# Fitting a minibinder to YtrA

How can a small helical protein cover greasy valine and proline side chains while satisfying the arginine and asparagines beside them? That is the problem posed by this site on the HTH-type transcriptional repressor YtrA, from Eubacteriales. All structures and binding effects here are computed, not measured in a laboratory.

Target sequence: MPYHFNDTQPIYLQIIRLIKLNIVSGRWLPGERAPAVRELAVQYGVNPNTVQRSLSELEREGLMYSERTSGRFITKDAKQIQTVRDQMAQEYILQFVKNMLELGYHPQQIVTILEEEVEKSHEQ

Starting binder: MTIEEYLERYAELFEEFFEALDEGETEEYDRLSEEMNAVVAEAVAEGEAENRKEWFEFFPEYYARR

Computed backbone of the complex, before any changes:
Amino acid sequence: MPYHFNDTQPIYLQIIRLIKLNIVSGRWLPGERAPAVRELAVQYGVNPNTVQRSLSELEREGLMYSERTSGRFITKDAKQIQTVRDQMAQEYILQFVKNMLELGYHPQQIVTILEEEVEKSHEQ
Amino acid sequence: MTIEEYLERYAELFEEFFEALDEGETEEYDRLSEEMNAVVAEAVAEGEAENRKEWFEFFPEYYARR
Repeated sequence: MPYHFNDTQPIYLQIIRLIKLNIVSGRWLPGERAPAVRELAVQYGVNPNTVQRSLSELEREGLMYSERTSGRFITKDAKQIQTVRDQMAQEYILQFVKNMLELGYHPQQIVTILEEEVEKSHEQ
Repeated sequence: MTIEEYLERYAELFEEFFEALDEGETEEYDRLSEEMNAVVAEAVAEGEAENRKEWFEFFPEYYARR
């Protein structure tokens, strides 16, 4: 299925975020072989060099490692995966709070609204 | 060129990219990557794709049928 990338951020950063989500959610498991550059480039409809850049960056961040003849693999380092998951969660929270303050909500209202929304999600 | 002709040229460059990558020809696959970006840019400039976003939708389906 085609992915819809926006024009406001570099594509390689958007790819990094998508792959981080797969890793932290457990859709791609620790030690598992990651999809190849060709597969991702077709799936995302993007220049394969952009995919290469994204995967190289994920290796530098410690979320993937390479084995010369076998390809790239998801890190086995569960602590690193949790660190990235926590970092992504913090980014979502900070953006949420920022957006709510810009709309004119007071901090206590933001907390109340979030609690109500979380409860609605658990009811079904 | 038509959108289909742009897609085929891109697909050809796509295949050449991986041939160069497999042979470790770094300058060649970087050059091919630039040509691929140029194909998309030309298709958008000539109105065959409304924007780069449409390319992300067109190419996967085209490549699967190819």

Each step mutates the current lead, the best binder so far, beginning with the starting design. Mutated residues always belong to the binder.

## Around the target's Arg38 and Asn47

Step 1. Evaluate tryptophan in place of Pro60 and methionine in place of Tyr63: better binder, worse, or equivalent?

Result: Predicted to be far worse. Pro60 rests against target Gly45, while Tyr63 hydrogen-bonds to target Arg38 and covers Val42. The variant cannot be placed reliably; added bulk or the missing hydroxyl could be responsible.

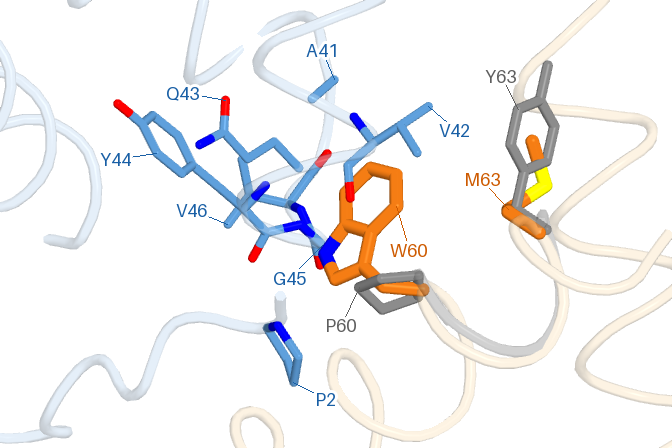
Tryptophan at 60 and methionine at 63 overlaid on the earlier pose near target Val42 and Gly45, with old side chains gray, new ones orange and target residues blue. These views use one predicted model apiece and draw its polar contacts as dashes; some don't hold up in repeat predictions, and the text doesn't count them.

Step 2. Can I order glutamine in place of Asn37 and histidine in place of Arg52 without losing binding?

Result: No, predicted binding drops sharply. Asn37 hydrogen-bonds to target Asn47, while Arg52 only grazes the target. No dependable pose emerges, but a longer amide might overshoot its partner.

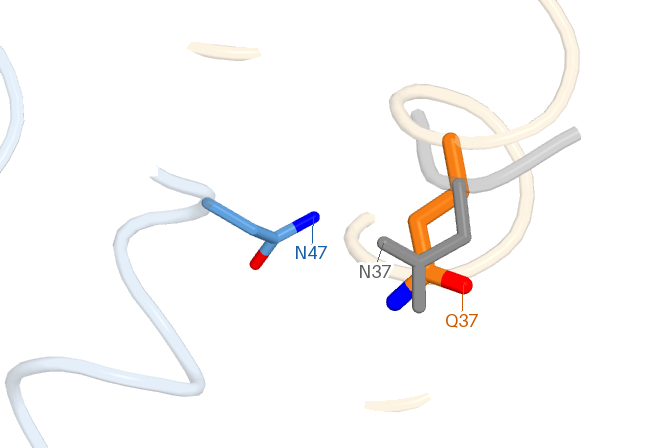
Glutamine in place of Asn37, beside target Asn47.

Step 3. Were the binder to carry alanine in place of Glu15 and methionine in place of Phe18, how would it fare?

Result: Far worse than the current lead, by prediction. Glu15 forms a salt bridge with target Arg38, and Phe18 covers target Val37, Arg38 and Pro48. Removing both charge and ring plausibly explains why the docking becomes uncertain.

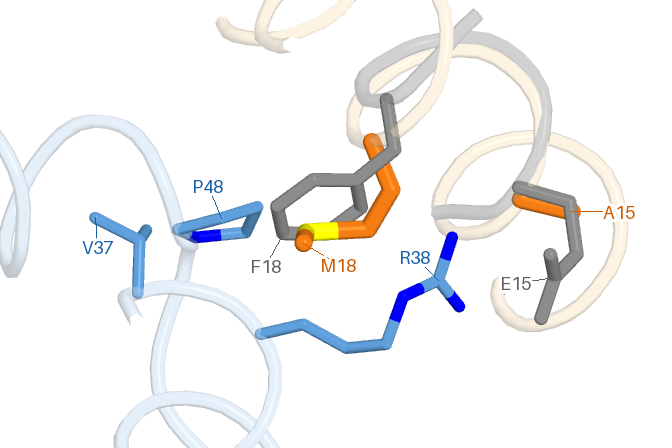
Alanine at 15 and methionine at 18, overlaid near target Val37, Arg38 and Pro48.

Step 4. Would tyrosine in place of Phe14 make binding worse or better?

Result: Much worse, as modelled. Phe14 nestles among target Arg38, Ala41, Val42 and Pro48. One added hydroxyl leaves no convincing pose, suggesting that this pocket lacks room or a partner for it.

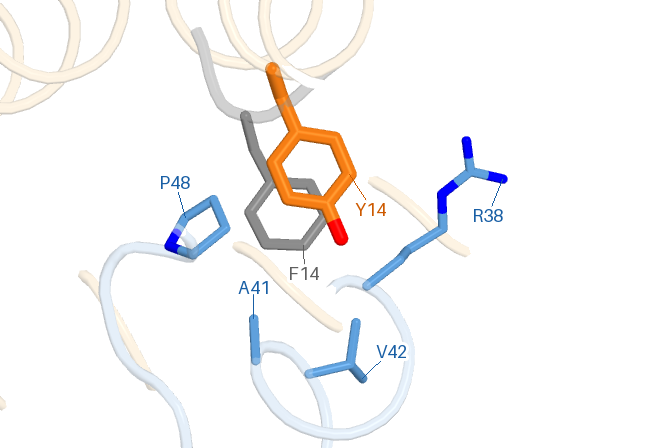
Tyrosine in place of Phe14, among target Arg38, Ala41, Val42 and Pro48.

## Across the target's Val46 and Pro48

Step 5. Do lysine in place of Phe56 and alanine in place of Glu57 render the binder less effective?

Result: Yes, far less effective in the prediction. Phe56 lies against target Phe5, Ile11 and Val46, and Glu57 against target Pro2 and His4. The variant's position is unresolved; a charge may suit that greasy patch poorly.

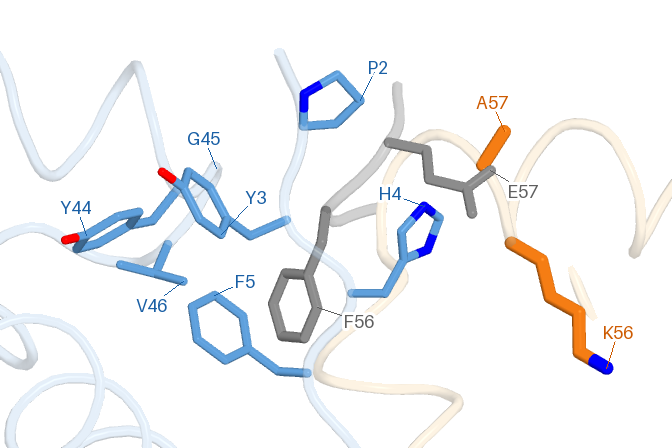
Lysine at 56 and alanine at 57, overlaid near target Pro2, His4, Phe5 and Val46.

Step 6. Evaluate leucine in place of Tyr10 and proline in place of Phe56: better, worse, or equivalent?

Result: A worse predicted binder. Tyr10 only brushes target Val46 and Asn47. Proline removes Phe56's ring and may distort helix 3, but there is no trustworthy pose to check.

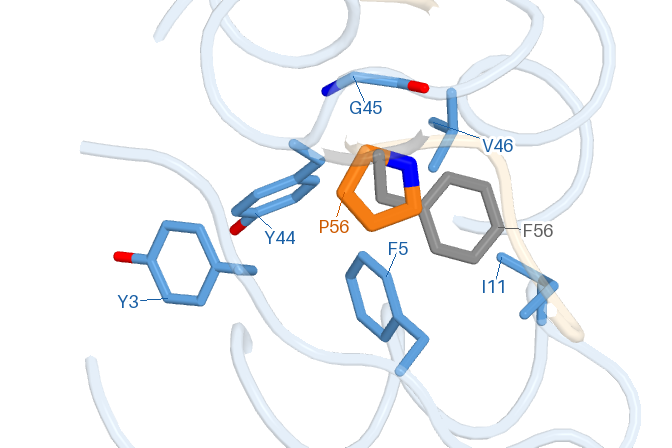
Proline at 56, overlaid near target Phe5, Ile11 and Val46.

Step 7. Can I safely order leucine in place of Phe14 and phenylalanine in place of Asp30?

Result: No, binding is expected to fall steeply. The pocket's ring goes, along with the carboxylate that hydrogen-bonds to target Asn49. Either loss could account for the unsettled docking.

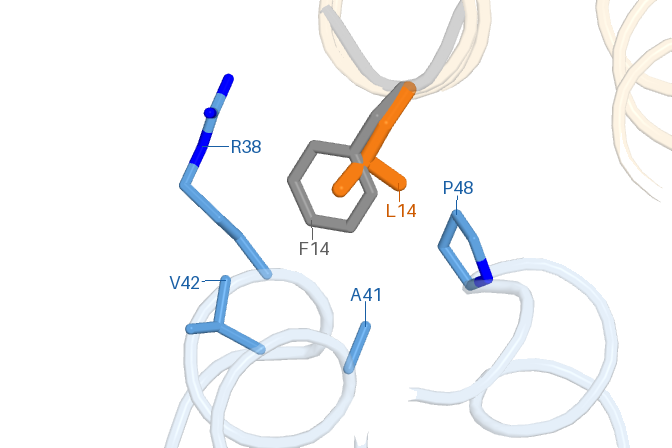
Leucine at 14, overlaid near target Arg38, Ala41, Val42 and Pro48.

Step 8. How would the binder fare with glutamine in place of Phe17 and threonine in place of Phe59?

Result: Far worse, as computed. Phe17 covers target Pro48 and Asn49. Phe59 has no steady target contact but might support the binder's fold. With both rings gone, no clear binding mode remains.

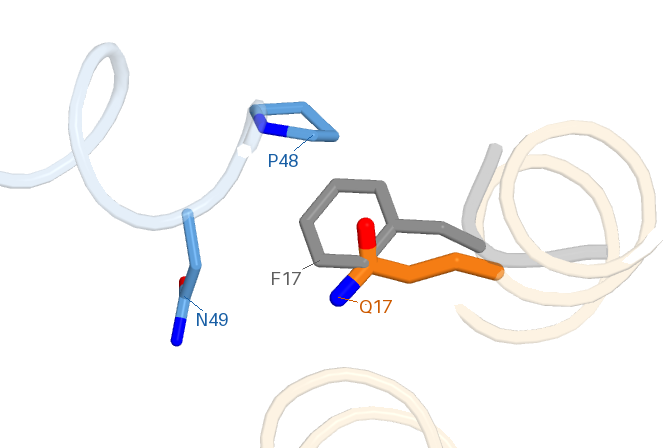
Glutamine at 17, overlaid near target Pro48 and Asn49.

Step 9. Would leucine in place of Met36 and tyrosine in place of Phe56 make binding worse or better?

Result: Better, by prediction, and both mutations enter the current lead. Leu36 keeps methionine's contact with target Pro48. The ring at 56 shifts from target Phe5 and Ile11 toward Gly45, retaining Val46. Tyrosine may suit this loop, or the less flexible leucine may help.

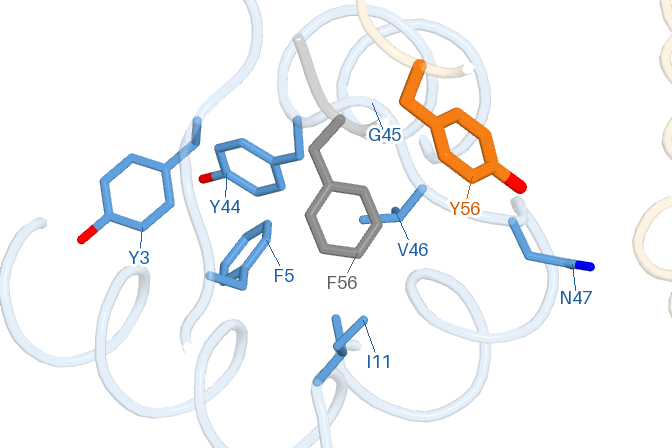
Tyrosine in place of Phe56, near target Phe5, Ile11, Gly45 and Val46.

Step 10. Does asparagine in place of Phe14 render the binder less effective?

Result: Yes, predicted binding is far weaker. No reliable complex forms in the model. A small polar amide probably cannot fill the space between target Val42 and Pro48 as phenylalanine does.

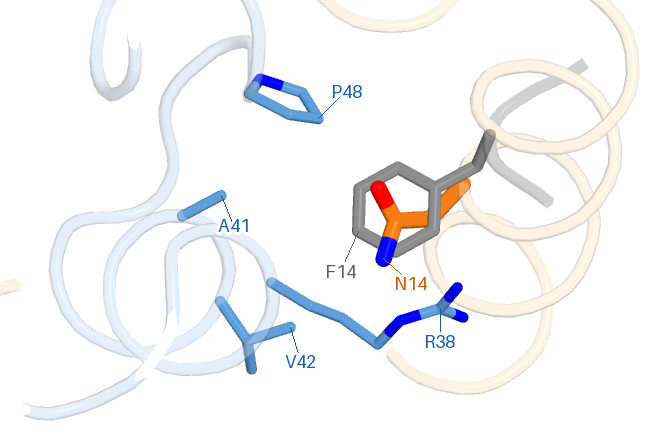
Asparagine in place of Phe14, among target Arg38, Ala41, Val42 and Pro48.

Step 11. Evaluate glutamine in place of Glu15 and methionine in place of Tyr56: better, worse, or equivalent?

Result: A much worse binder, as modelled. Neutral glutamine cannot form the salt bridge to target Arg38, and methionine lacks the ring that covers target Gly45 and Val46. Either could explain the doubtful placement.

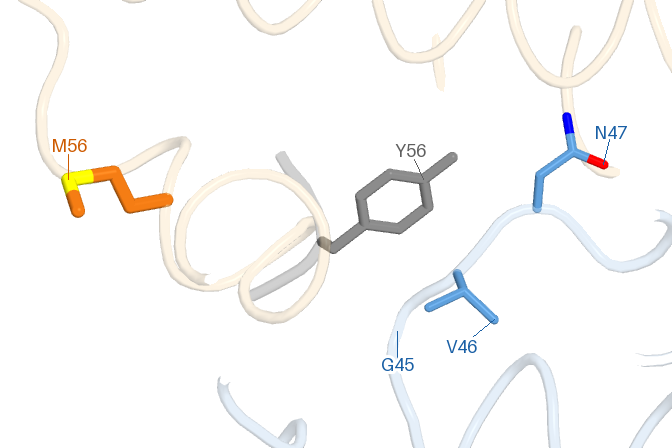
Methionine at 56, overlaid near target Gly45, Val46 and Asn47.

Step 12. Can I order tyrosine in place of Lys53 and isoleucine in place of Tyr63 without losing binding?

Result: No, binding is predicted to drop. Tyr53 trades a salt bridge with target Asp7 for packing against Phe5, Asn6, Asp7 and Ile11. Ile63 still meets target Val42 but cannot hydrogen-bond to Arg38. Binder Leu21 and Asp30 also lose contacts, so the new packing apparently fails to compensate.

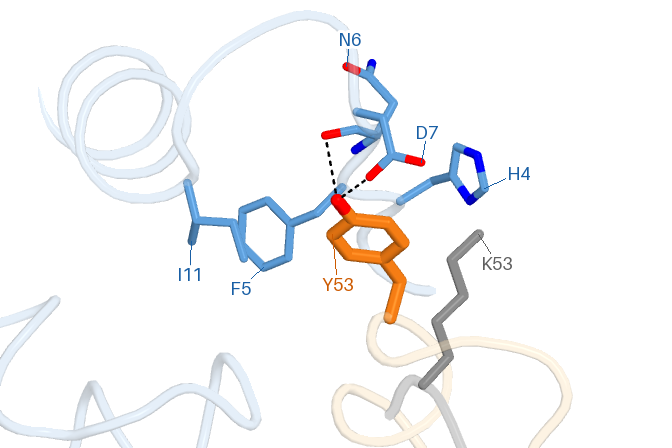
Tyrosine in place of Lys53, near target Phe5, Asn6, Asp7 and Ile11.

## The target's amides: Asn47, Asn49 and Gln52

Step 13. Were the binder to carry tyrosine in place of Phe17, how would it fare?

Result: Better in the prediction, making this the current lead. The ring still covers target Pro48 and Asn49 and gains hydrogen bonds to Asn49 and Gln52. Binder Ser33 also bonds to Asn49, while binder Leu21 leaves Gln52. This hydroxyl probably helps because it finds polar partners.

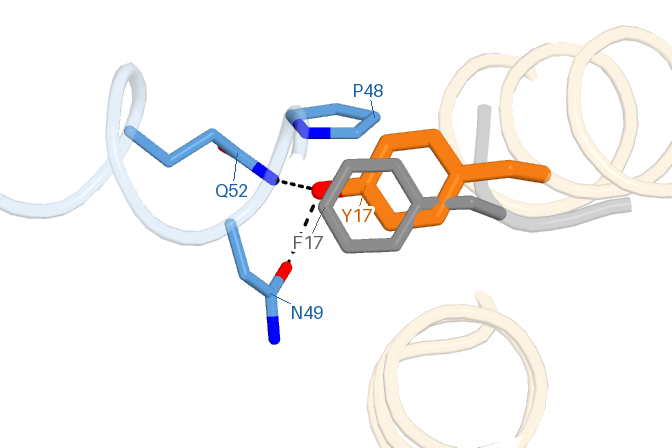
Tyrosine in place of Phe17, beside target Pro48, Asn49 and Gln52.

Step 14. Would methionine in place of Glu15 and leucine in place of Tyr17 make binding worse or better?

Result: Far worse, as computed. The binder's orientation becomes uncertain, plausibly because neither nonpolar side chain can supply the polar links to target Arg38, Asn49 and Gln52.

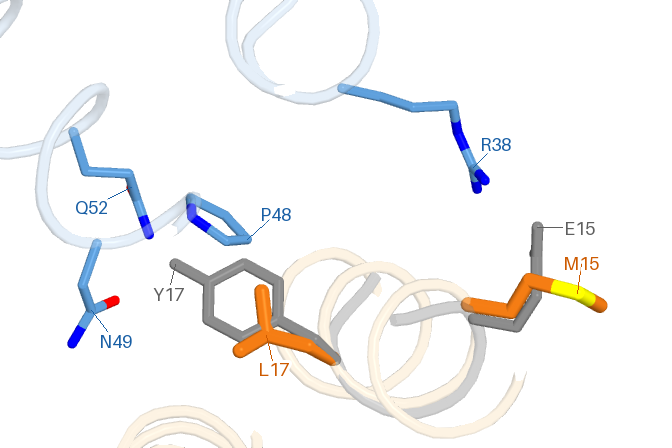
Methionine at 15 and leucine at 17, overlaid near target Arg38, Asn49 and Gln52.

Step 15. Do tyrosine in place of Ser33 and lysine in place of Pro60 render the binder less effective?

Result: Yes, much less so by prediction. Position 33 keeps a backbone hydrogen bond with target Asn47 but loses its other bonds to Asn47 and Asn49. Binder Tyr17 and Asp30 lose hydrogen bonds too. Despite gains, including Lys60 against target Val42, bulk at 33 may disrupt this polar network.

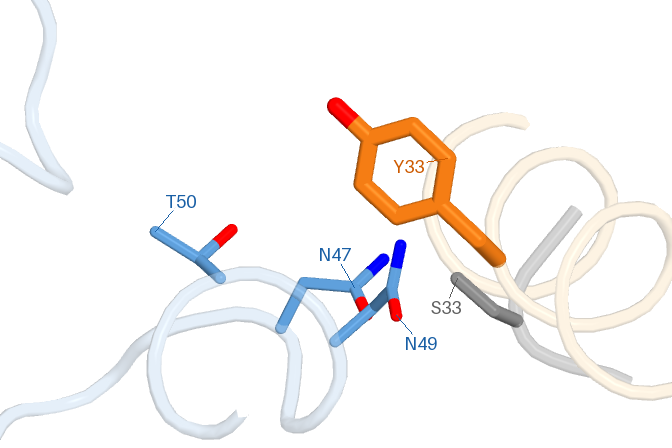
Tyrosine in place of Ser33, near target Asn47, Asn49 and Thr50.

Step 16. Evaluate methionine in place of Tyr10: better, worse, or equivalent?

Result: Predicted to be far worse. Tyr10 only skims target Val46 and Asn47, so its contacts do not explain the loss of a credible pose. It may brace the binder itself.

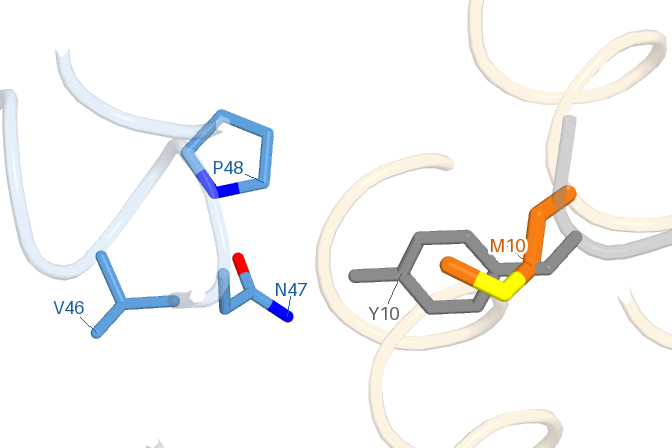
Methionine at 10, overlaid near target Val46, Asn47 and Pro48.

Step 17. Can I safely order histidine in place of Ser33?

Result: No, expected binding falls heavily. Serine hydrogen-bonds to target Asn47 and Asn49, whereas the histidine variant has no well-defined placement. Together with step 15, this suggests that rings fit poorly here.

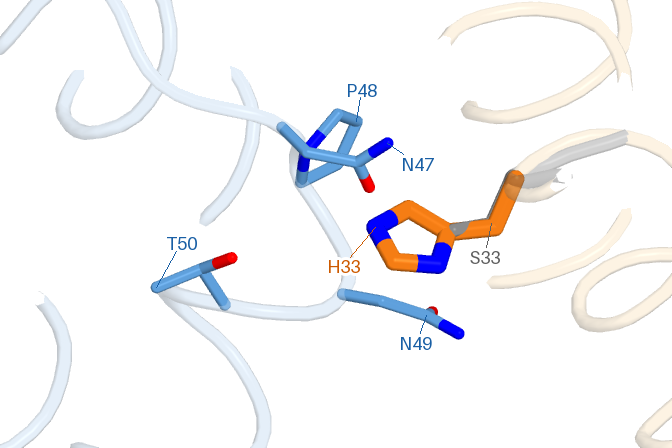
Histidine at 33, overlaid near target Asn47 and Asn49.

Step 18. How would the binder fare with phenylalanine in place of Tyr17 and arginine in place of Tyr29?

Result: Predicted to be about on par, so the current lead stays. Position 17 keeps its packing but loses its hydrogen bonds, and binder Ser33 loses its bond to target Asn49. Arg29 bonds to Asn49, which Tyr29 hardly reaches, perhaps offsetting those losses.

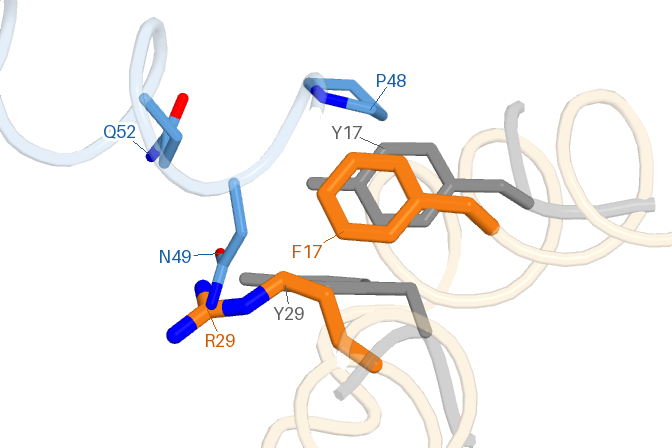
Phenylalanine at 17 and arginine at 29, near target Pro48, Asn49 and Gln52.

Step 19. Would leucine in place of Asp30 and lysine in place of Pro60 make binding worse or better?

Result: Better, as modelled, and both are kept. Leu30 gives up the hydrogen bond to target Asn49, while Lys60 settles against target Val42, which proline only grazes. Binder Tyr56 bonds to target Asn47's backbone, and binder Leu21 and Tyr63 gain packing against target Gln52 and Arg38, respectively. These gains seem to outweigh the further loss of Ser33's side-chain hydrogen bonds and Tyr17's bond to Gln52, though neither mutation can be credited alone.

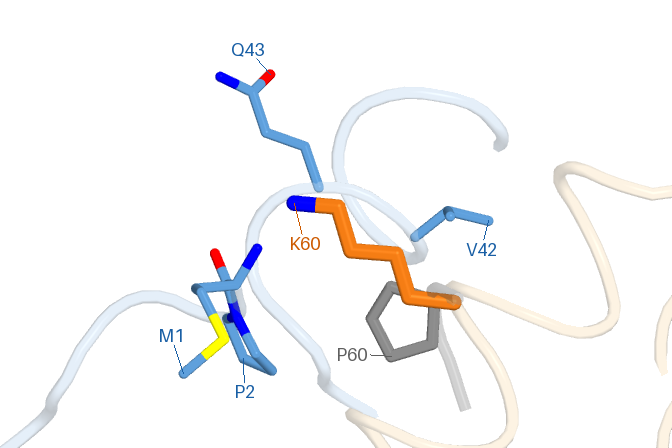
Lysine in place of Pro60, near target Met1, Pro2, Val42 and Gln43.

## The whole interface

The best design carries Tyr17, Leu30, Leu36, Tyr56 and Lys60. It is predicted to bind far better than the start, with a confidently modelled interface.

Final binder: MTIEEYLERYAELFEEYFEALDEGETEEYLRLSEELNAVVAEAVAEGEAENRKEWYEFFKEYYARR

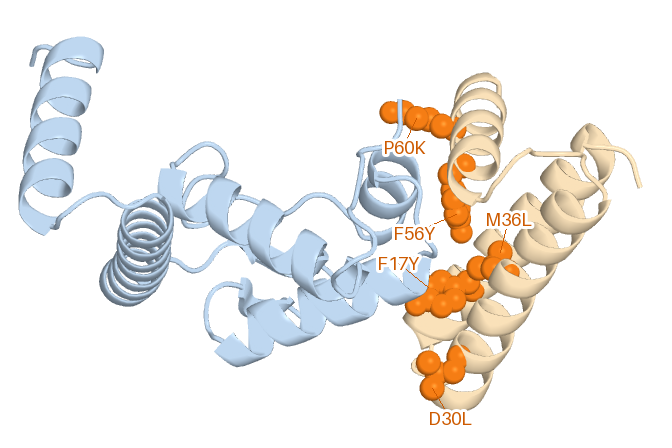
The final complex, with the target pale blue, the binder pale orange and changed side chains as orange spheres.

The predictions favor a nonpolar center over target Val42 and Pro48, built from binder Phe14, Phe18 and Leu36, with Glu15 and Tyr63 attending target Arg38. They favor tyrosine at 17 and 56, where hydrogen-bond partners are available, and compact, polar Ser33 and Asn37 beside target Asn47. Leu30 and Lys60 are favored as a pair. The evidence is cleanest at binder positions 10, 14, 17 and 33, each mutated alone.

They argue against adding a hydroxyl to Phe14 or shrinking it, putting a ring at 33, neutralizing Glu15, and treating a lightly contacting residue such as Tyr10 as expendable.